Biochemist: What surface of the target does this antibody Fv cover?

Structural biologist: A largely helical face of a bacterial ArsR family transcriptional regulator, along with neighbouring loops and strands. Every structure and effect we discuss is predicted, and none rests on a binding measurement.

Biochemist: The target sequence is: MMDRSQVEKISKALADETRLMIFEAISGKAEMNCGEIVELRGITPATVSHHLKILQEAGLIECHRSGQFVYSSALRNTIKEYTRALSRMARGGKSSSSRRVSMRGH

The starting Fv is: VH: DVQLVESGGGLVQPGGSRKLSCAASGFTFSSYAMHWVRQAPEMGLEWVAYISRSGDVTYYGDTVKGRFTISRDNPKNTLFLQMTSLRSEDTAMYYCARLSFKGGSILGGMEYWGQGTSVTVSS VL: NIMLTQSPSSLAVSAGERVTMSCKSTQSLLLEFFEQDVLAWYQQKPGQSPKLLIYWASTRASGVPDRFTGSGSGTDFTLTINSVQPEDLAVYYCHQRHDPSTFGGGTKLEIK

Predicted structure:
Amino acid sequence: MMDRSQVEKISKALADETRLMIFEAISGKAEMNCGEIVELRGITPATVSHHLKILQEAGLIECHRSGQFVYSSALRNTIKEYTRALSRMARGGKSSSSRRVSMRGH
Amino acid sequence: DVQLVESGGGLVQPGGSRKLSCAASGFTFSSYAMHWVRQAPEMGLEWVAYISRSGDVTYYGDTVKGRFTISRDNPKNTLFLQMTSLRSEDTAMYYCARLSFKGGSILGGMEYWGQGTSVTVSS
Amino acid sequence: NIMLTQSPSSLAVSAGERVTMSCKSTQSLLLEFFEQDVLAWYQQKPGQSPKLLIYWASTRASGVPDRFTGSGSGTDFTLTINSVQPEDLAVYYCHQRHDPSTFGGGTKLEIK
Repeated sequence: MMDRSQVEKISKALADETRLMIFEAISGKAEMNCGEIVELRGITPATVSHHLKILQEAGLIECHRSGQFVYSSALRNTIKEYTRALSRMARGGKSSSSRRVSMRGH
Repeated sequence: DVQLVESGGGLVQPGGSRKLSCAASGFTFSSYAMHWVRQAPEMGLEWVAYISRSGDVTYYGDTVKGRFTISRDNPKNTLFLQMTSLRSEDTAMYYCARLSFKGGSILGGMEYWGQGTSVTVSS
Repeated sequence: NIMLTQSPSSLAVSAGERVTMSCKSTQSLLLEFFEQDVLAWYQQKPGQSPKLLIYWASTRASGVPDRFTGSGSGTDFTLTINSVQPEDLAVYYCHQRHDPSTFGGGTKLEIK
């Protein structure tokens, strides 16, 4: 179960237009060569490395090295749990009796 | 055989303009980012400009920013440097250079260089 | 702006000697996500275009003799020539592509 601290971390990682574009680019492939991100956004290698580190530390992507290349893939379970956590917050504890019965059964 | 051949240099007056060309052969030109680097007489190397594979992303050295424009014509395998508002300190040998690897790899350096074309800015 | 300072500016050695030269950066060249320092070394022989020797601080480019060794990280980098040959007469430049791109001032190597 994703706690509030992790929800905040992921929210902060996604609160940047460039990082959203990078996350979308990585998520659109099974695996992406991270060196290519420099040419997608028009930002320096230093800035690309910074954004990727933030996404990695938030648990949104993982990486591995293959020779001289670094590849990333999206950790789809993280984003799935994040959206579930937001949905739970939006429903709150106040619910109909059918919802209260459901909570009681757990 | 990778080859890069610069042309378009020569004598130009201060405030003038000049367009340099770099003809590429022996590789898939559109698969590589390209650089311009210059060297003033008896001086070290100075990076001038970068252009991505598609031409959509460019960067410039501080000394030329706003005066020089890098561009490419991928169907014609040609890289360009449009120079304007030329100054005496722009006098140099101008090289085009290709990165080591295809794509947006950050792995390599500038592995292939042309022989250069000389630009002299003098009144 | 990232500045690269090379030292010494020149040196002369006998063939067969070991040579080291330094490149120091005003900022770290480490790309933390990539775990790589974006520093390259170039050789320029008299009257010739530059030639890539080393990239990522320590990786030799294709066809470069193994007597050339790059080392260091962060802000301090070294090029070593383990047994200098007469054909190594050149100026050696370091170069960073961390943000966006800068050359050092060069080290001139002469062979006695």

Numbering runs sequentially along each chain. Where do the loops sit?

Structural biologist: Heavy-chain CDR-H2 lies by the target's Glu39 and Gly42, and CDR-H3 reaches its Phe69. Light-chain CDR-L1 covers the target's Cys34, Ser49, Leu52 and Val70, CDR-L2 meets its Gln68, and CDR-L3 its Thr44 and Ala46. Each step edits the best design so far, the parent, and is carried forward only if it improves on it.

Biochemist: What comes of heavy-chain Tyr50→Trp + Ser52→Gly + Tyr59→Thr + light-chain Trp56→Phe?

Structural biologist: It is a better predicted binder and becomes the parent. Heavy-chain Trp50 rests against the target's Val38 and Glu39, where tyrosine only grazed Glu39, so the broader ring may fit better. Heavy-chain Gly52 stays marginal, and Thr59 gives up a hydrogen bond to the target's Ile43 backbone. Light-chain Phe56 keeps contact with the target's Gln68. No single edit can take the credit.

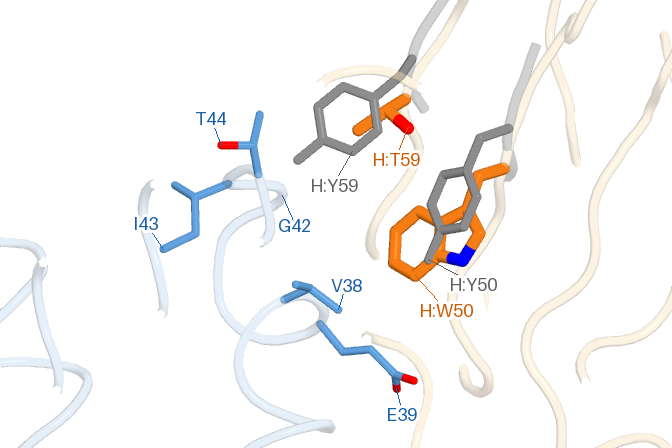
Heavy-chain Tyr59→Thr and Tyr50→Trp near the target's Val38, Glu39 and Ile43, with old side chains gray, new ones orange and target residues blue. These views use one predicted model apiece and draw its polar contacts as dashes; the text follows the consensus of the predictions, so the two can differ.

Biochemist: And heavy-chain Val57→Tyr + Ser105→Phe?

Structural biologist: That comes out behind in the prediction. The tyrosine extends valine's contact with the target's Glu39 along to Gly42, and the phenylalanine reaches its Gly35, Val38 and Pro45. However, heavy-chain Arg53 loses its salt bridge to the target's Glu36, perhaps because the added bulk shifts the loops.

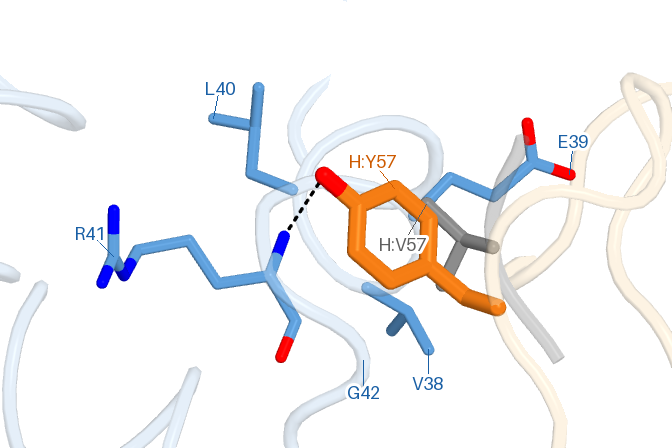
Heavy-chain Val57→Tyr beside target residues Val38 to Gly42.

Biochemist: What about light-chain Phe33→Val + Tyr55→Arg?

Structural biologist: A large predicted loss. Light-chain Phe33 spans a mostly hydrophobic patch between the target's helix and strands, and the shorter valine loses its Cys34, Gln56 and Val70. In the light-chain framework, Arg55 drops tyrosine's hydrogen bond to the target's Gln68. Either could contribute.

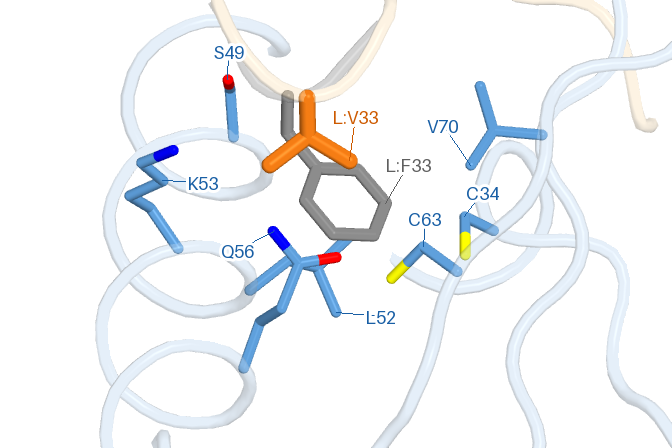
Light-chain Phe33→Val with the target's Cys34, Leu52, Gln56 and Val70.

Biochemist: How does heavy-chain Arg53→Val + Gly103→Asn + Leu107→Ile + light-chain Gln36→Leu fare?

Structural biologist: It is predicted to bind much more weakly. Valine cannot make arginine's salt bridges to the target's Glu36 and Glu39, a likely cost on this acidic helix. Heavy-chain Asn103 now touches that Glu39, but Trp50 loses its packing. The other two positions are peripheral before and after.

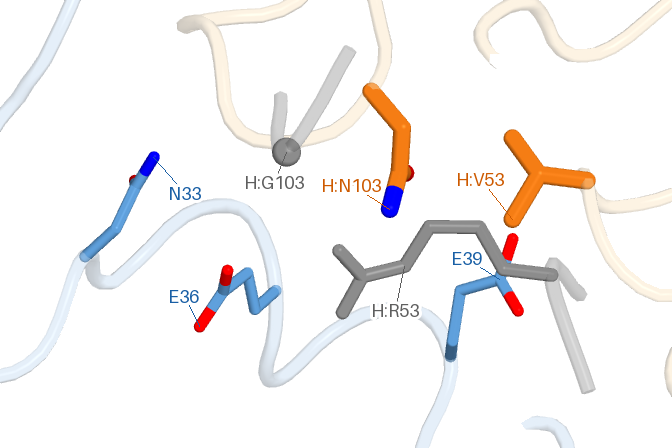
Heavy-chain Arg53→Val and Gly103→Asn near the target's Asn33, Glu36 and Glu39.

Biochemist: And light-chain Phe33→Val + Arg97→Met?

Structural biologist: This is a far poorer predicted binder. Valine again covers less of the patch and here loses the backbone hydrogen bond to the target's Ser49. Methionine, like arginine, only brushes the target's Pro45. With different partner edits giving the same result, suspicion falls on the valine.

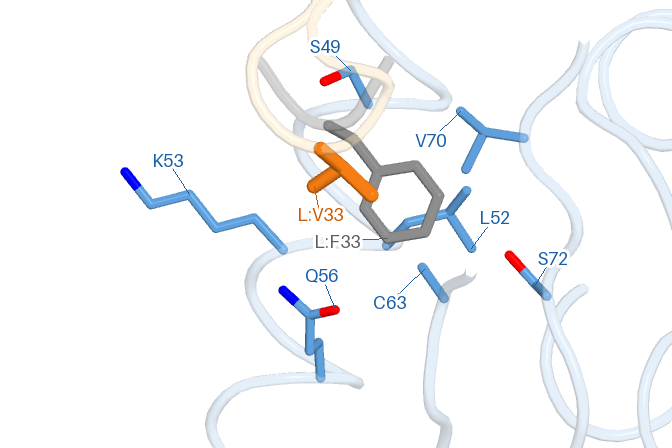
Light-chain Phe33→Val among the target's Ser49, Leu52, Lys53 and Cys63.

Biochemist: What happens with heavy-chain Arg53→Thr + Gly104→Tyr + light-chain Phe33→His + Tyr55→Trp?

Structural biologist: They are expected to reduce affinity sharply. Heavy-chain Thr53 hydrogen-bonds to the target's Glu39 but offers no charge, while Tyr104 adds contact with its Val38 and Glu39. Light-chain His33 bonds to the target's Gln56 yet loses its Cys34 and Val70, and Trp55 scarcely reaches its Gln68. The new hydrogen bonds seem poor substitutes for salt bridges and hydrophobic packing.

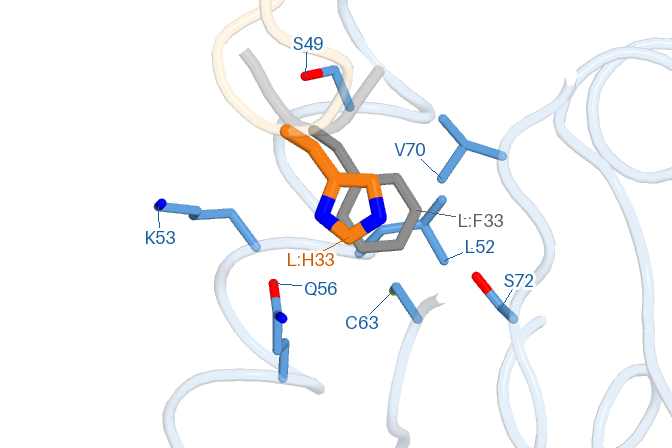
Light-chain Phe33→His with the target's Ser49, Leu52, Gln56 and Val70.

Biochemist: And heavy-chain Ile106→Phe + light-chain Leu31→Gly + Phe34→His + Asp99→Ser?

Structural biologist: That falls far behind in the prediction, with no reliable binding arrangement, so the new contacts are unknown. In the parent, heavy-chain Ile106 and light-chain Leu31 both touch the target's Pro45, light-chain Phe34 covers its Cys34, Leu52 and Val70, and light-chain Asp99 bonds to its Thr44. The step may disturb too many supports at once.

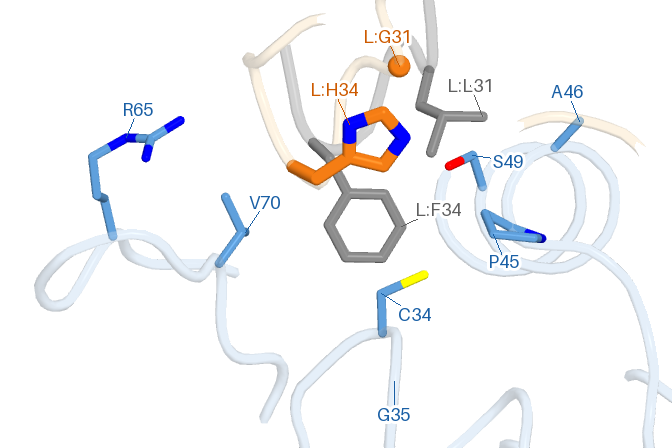
Light-chain Phe34→His and Leu31→Gly near the target's Cys34, Pro45, Ser49 and Val70.

Biochemist: What does light-chain Phe34→Asn + Asp99→Tyr do?

Structural biologist: It brings a large predicted loss. Asparagine keeps the backbone hydrogen bond to the target's Arg65, but of the ring's packing partners only Val70 remains. A small polar group probably leaves this hydrophobic surface underfilled. The tyrosine also forfeits aspartate's hydrogen bond to the target's Thr44.

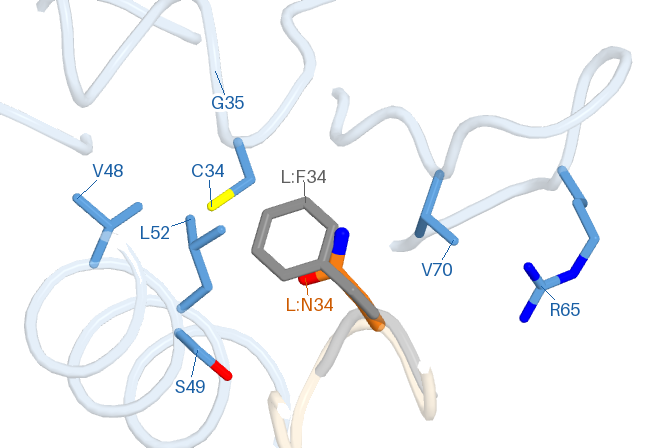
Light-chain Phe34→Asn with the target's Val48, Leu52, Arg65 and Val70.

Biochemist: How about heavy-chain Gly52→Tyr + Gly104→Phe?

Structural biologist: The design is predicted to bind far more weakly. Both glycines make little contact, whereas the tyrosine meets the target's Glu39 and the phenylalanine its Val38 and Pro45. Yet heavy-chain Arg53 loses its salt bridge and backbone hydrogen bond to Glu39. The glycines may supply room or flexibility that rings take away.

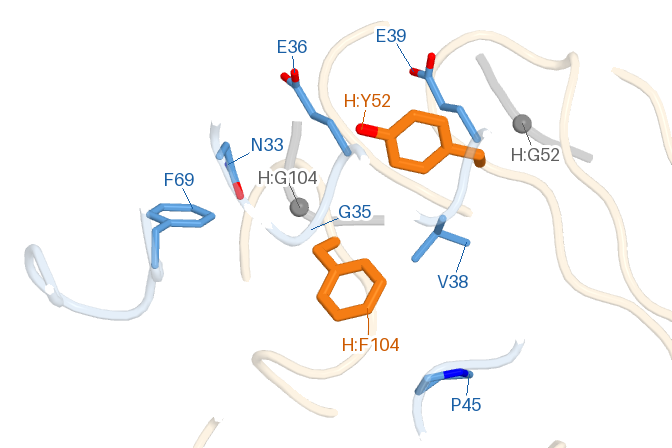
Heavy-chain Gly104→Phe and Gly52→Tyr around the target's Val38, Glu39 and Pro45.

Biochemist: And heavy-chain Val57→Ile + light-chain Phe33→Trp?

Structural biologist: A much poorer predicted binder. Isoleucine adds the target's Arg41 to valine's contact. Tryptophan keeps phenylalanine's partners, reaches the target's Ile61 and Ser72, and hydrogen-bonds to its Gln56 and Leu52 backbone. These richer contacts do not explain the outcome.

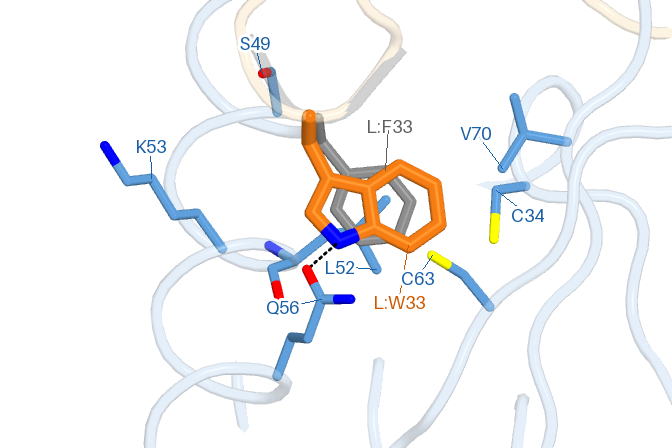
Light-chain Phe33→Trp against the target's Leu52, Gln56, Cys63 and Val70.

Biochemist: What comes of light-chain Tyr55→Leu + Arg97→Val?

Structural biologist: A predicted gain, making this the new parent. Leucine gives up tyrosine's hold on the target's Gln68, and valine, like arginine, only skims its Pro45, so the benefit may be indirect. Light-chain Gln36 now bonds to the target's Gln68 backbone, while heavy-chain Gly104 bonds through its backbone to the target's Glu36 and heavy-chain Ser105 settles against its Gly35.

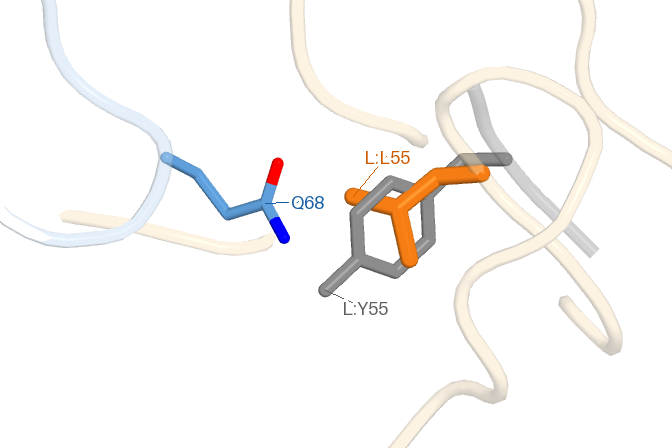
Light-chain Tyr55→Leu near the target's Gln68.

Biochemist: And heavy-chain Ile106→Tyr + light-chain Asp99→Pro?

Structural biologist: These are expected to reduce affinity greatly. Tyrosine adds the target's Gly35 and Val38 to isoleucine's Pro45 contact, but proline lets go of its Thr44. Heavy-chain Trp50 loses the target's Val38, and Arg53 its Glu36 salt bridge, so the ring may be crowding its neighbours.

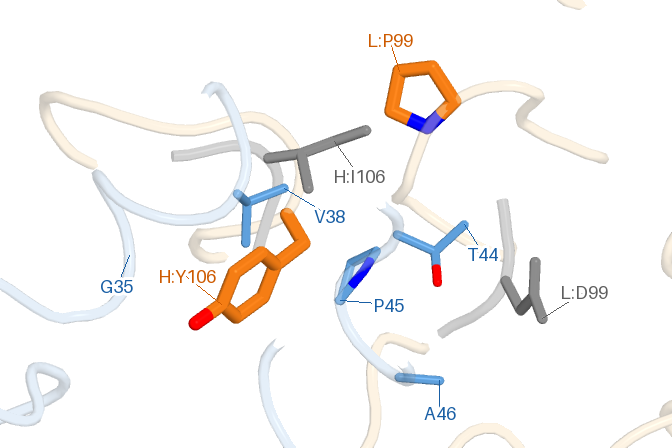
Heavy-chain Ile106→Tyr and light-chain Asp99→Pro by the target's Val38, Thr44 and Pro45.

Biochemist: What about heavy-chain Gly104→His + light-chain Phe34→Glu?

Structural biologist: A predicted loss. Histidine trades glycine's bond to the target's Glu36 for bonds to its Asn33 and Tyr71. Glutamate hydrogen-bonds to the target's Ser49 but abandons its Val48 and Leu52, and a charge probably suits that nonpolar surface poorly.

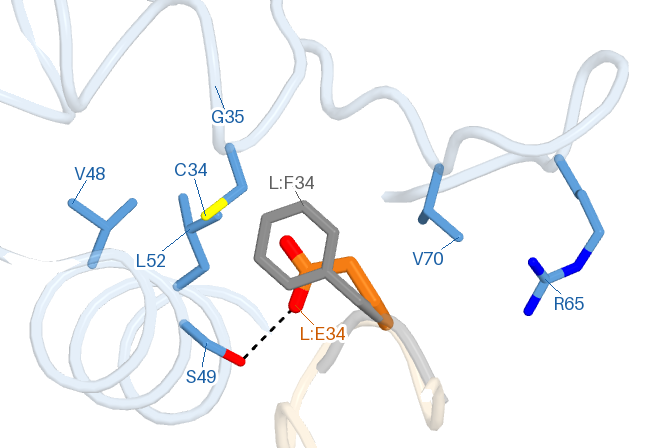
Light-chain Phe34→Glu with the target's Val48, Ser49, Leu52 and Val70.

Biochemist: How does heavy-chain Gly103→Ser + Leu107→Ile + light-chain Phe33→Tyr + His98→Asn fare?

Structural biologist: It comes out behind in the prediction. The serine stays peripheral, and the isoleucine adds the target's Cys34 to leucine's Pro45 contact. Tyrosine bonds to the target's Ser72 but loses its Cys34 and Val70, as though the hydroxyl repositions the ring. Asparagine swaps histidine's packing on the target's Ala46 for side-chain hydrogen bonds there and at Thr44. The blame cannot be divided.

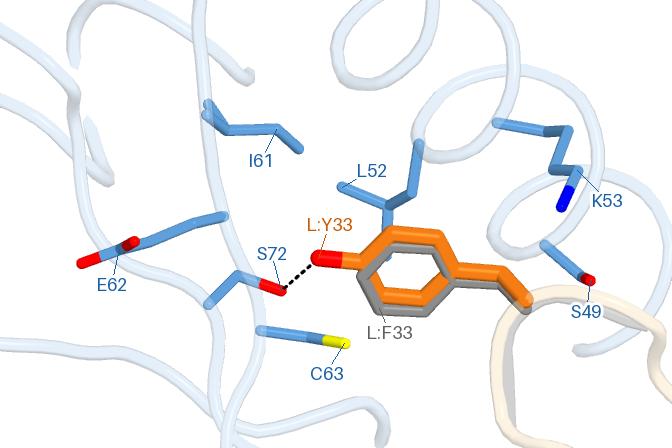
Light-chain Phe33→Tyr near the target's Leu52, Ile61, Cys63 and Ser72.

Biochemist: And heavy-chain Leu107→Ala + light-chain Val97→Gly?

Structural biologist: That is a far poorer predicted binder. Alanine cannot reach the target's Pro45 as leucine does. Glycine remains marginal there but may loosen CDR-L3. Heavy-chain Trp50 and Gly104 also lose contacts, suggesting that the trimmed side chains help brace the loops.

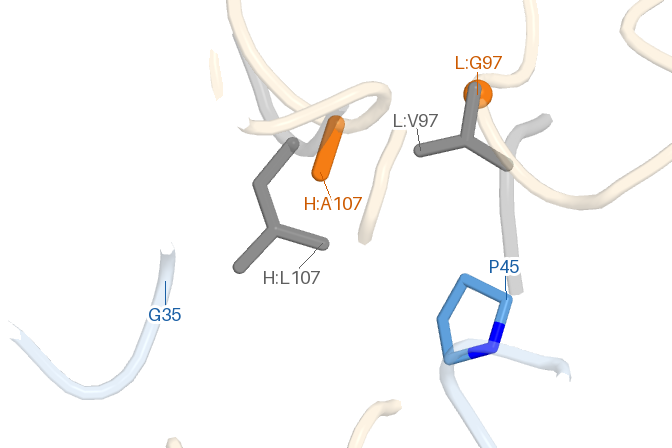
Heavy-chain Leu107→Ala and light-chain Val97→Gly near the target's Gly35 and Pro45.

Biochemist: What happens with light-chain Leu31→Thr + Phe34→Gln?

Structural biologist: The pair is predicted to bind much more weakly. Threonine loses leucine's packing on the target's Pro45 and Ser49. Glutamine, like glutamate, bonds to that Ser49 but leaves Val48 and Leu52 behind, so lost hydrophobic contact is the likely cause.

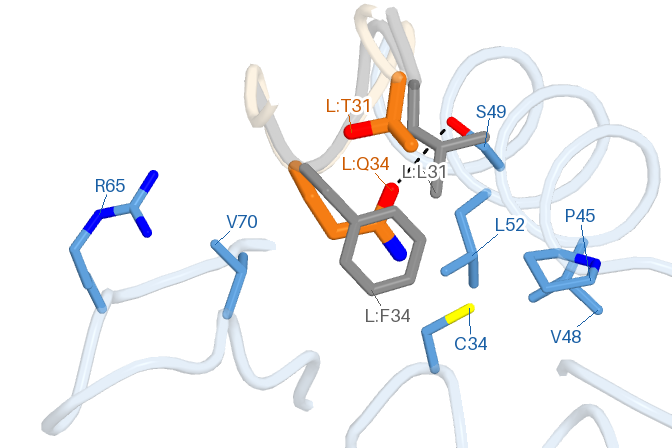
Light-chain Phe34→Gln and Leu31→Thr with the target's Pro45, Val48, Ser49 and Leu52.

Biochemist: Which design is best overall?

Structural biologist: The one carrying heavy-chain Tyr50→Trp + Ser52→Gly + Tyr59→Thr + light-chain Tyr55→Leu + Trp56→Phe + Arg97→Val. It is a far better predicted binder than the start, with a confidently modelled interface.

Its sequence is: VH: DVQLVESGGGLVQPGGSRKLSCAASGFTFSSYAMHWVRQAPEMGLEWVAWIGRSGDVTTYGDTVKGRFTISRDNPKNTLFLQMTSLRSEDTAMYYCARLSFKGGSILGGMEYWGQGTSVTVSS VL: NIMLTQSPSSLAVSAGERVTMSCKSTQSLLLEFFEQDVLAWYQQKPGQSPKLLILFASTRASGVPDRFTGSGSGTDFTLTINSVQPEDLAVYYCHQVHDPSTFGGGTKLEIK

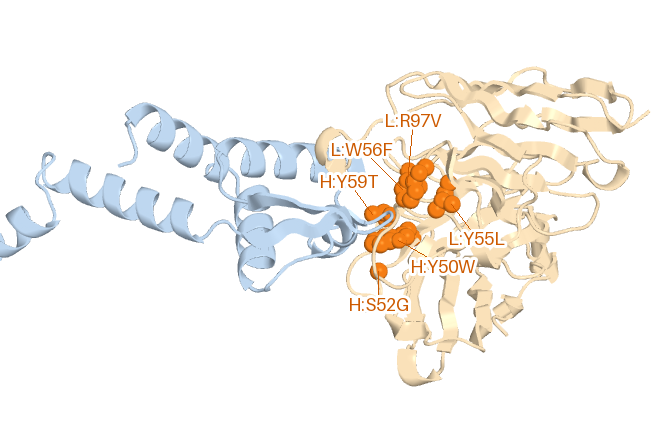
The whole final complex, with the target pale blue, the binder pale orange and side chains that differ from the start as orange spheres.

Biochemist: So what does this target want from a binder?

Structural biologist: Since every step combines edits, the lessons are inferences. The predictions favor phenylalanine at light-chain 33 and 34, covering the hydrophobic patch around the target's Cys34, Leu52 and Val70. They favor a positive charge at heavy-chain 53 for the target's Glu36 and Glu39, with heavy-chain Trp50 against its Val38. The target's Pro45 suits aliphatic side chains at heavy-chain 106 and 107 and light-chain 31, and its Thr44 suits light-chain Asp99. Its Gln68 does not seem to need a bond from light-chain 55.

The predictions argue against polar or resized replacements for the two phenylalanines, and against rings at heavy-chain 52 or 104 to 106. Extra contacts there tend to come at the expense of the arginine's salt bridges or the hydrophobic packing already in place.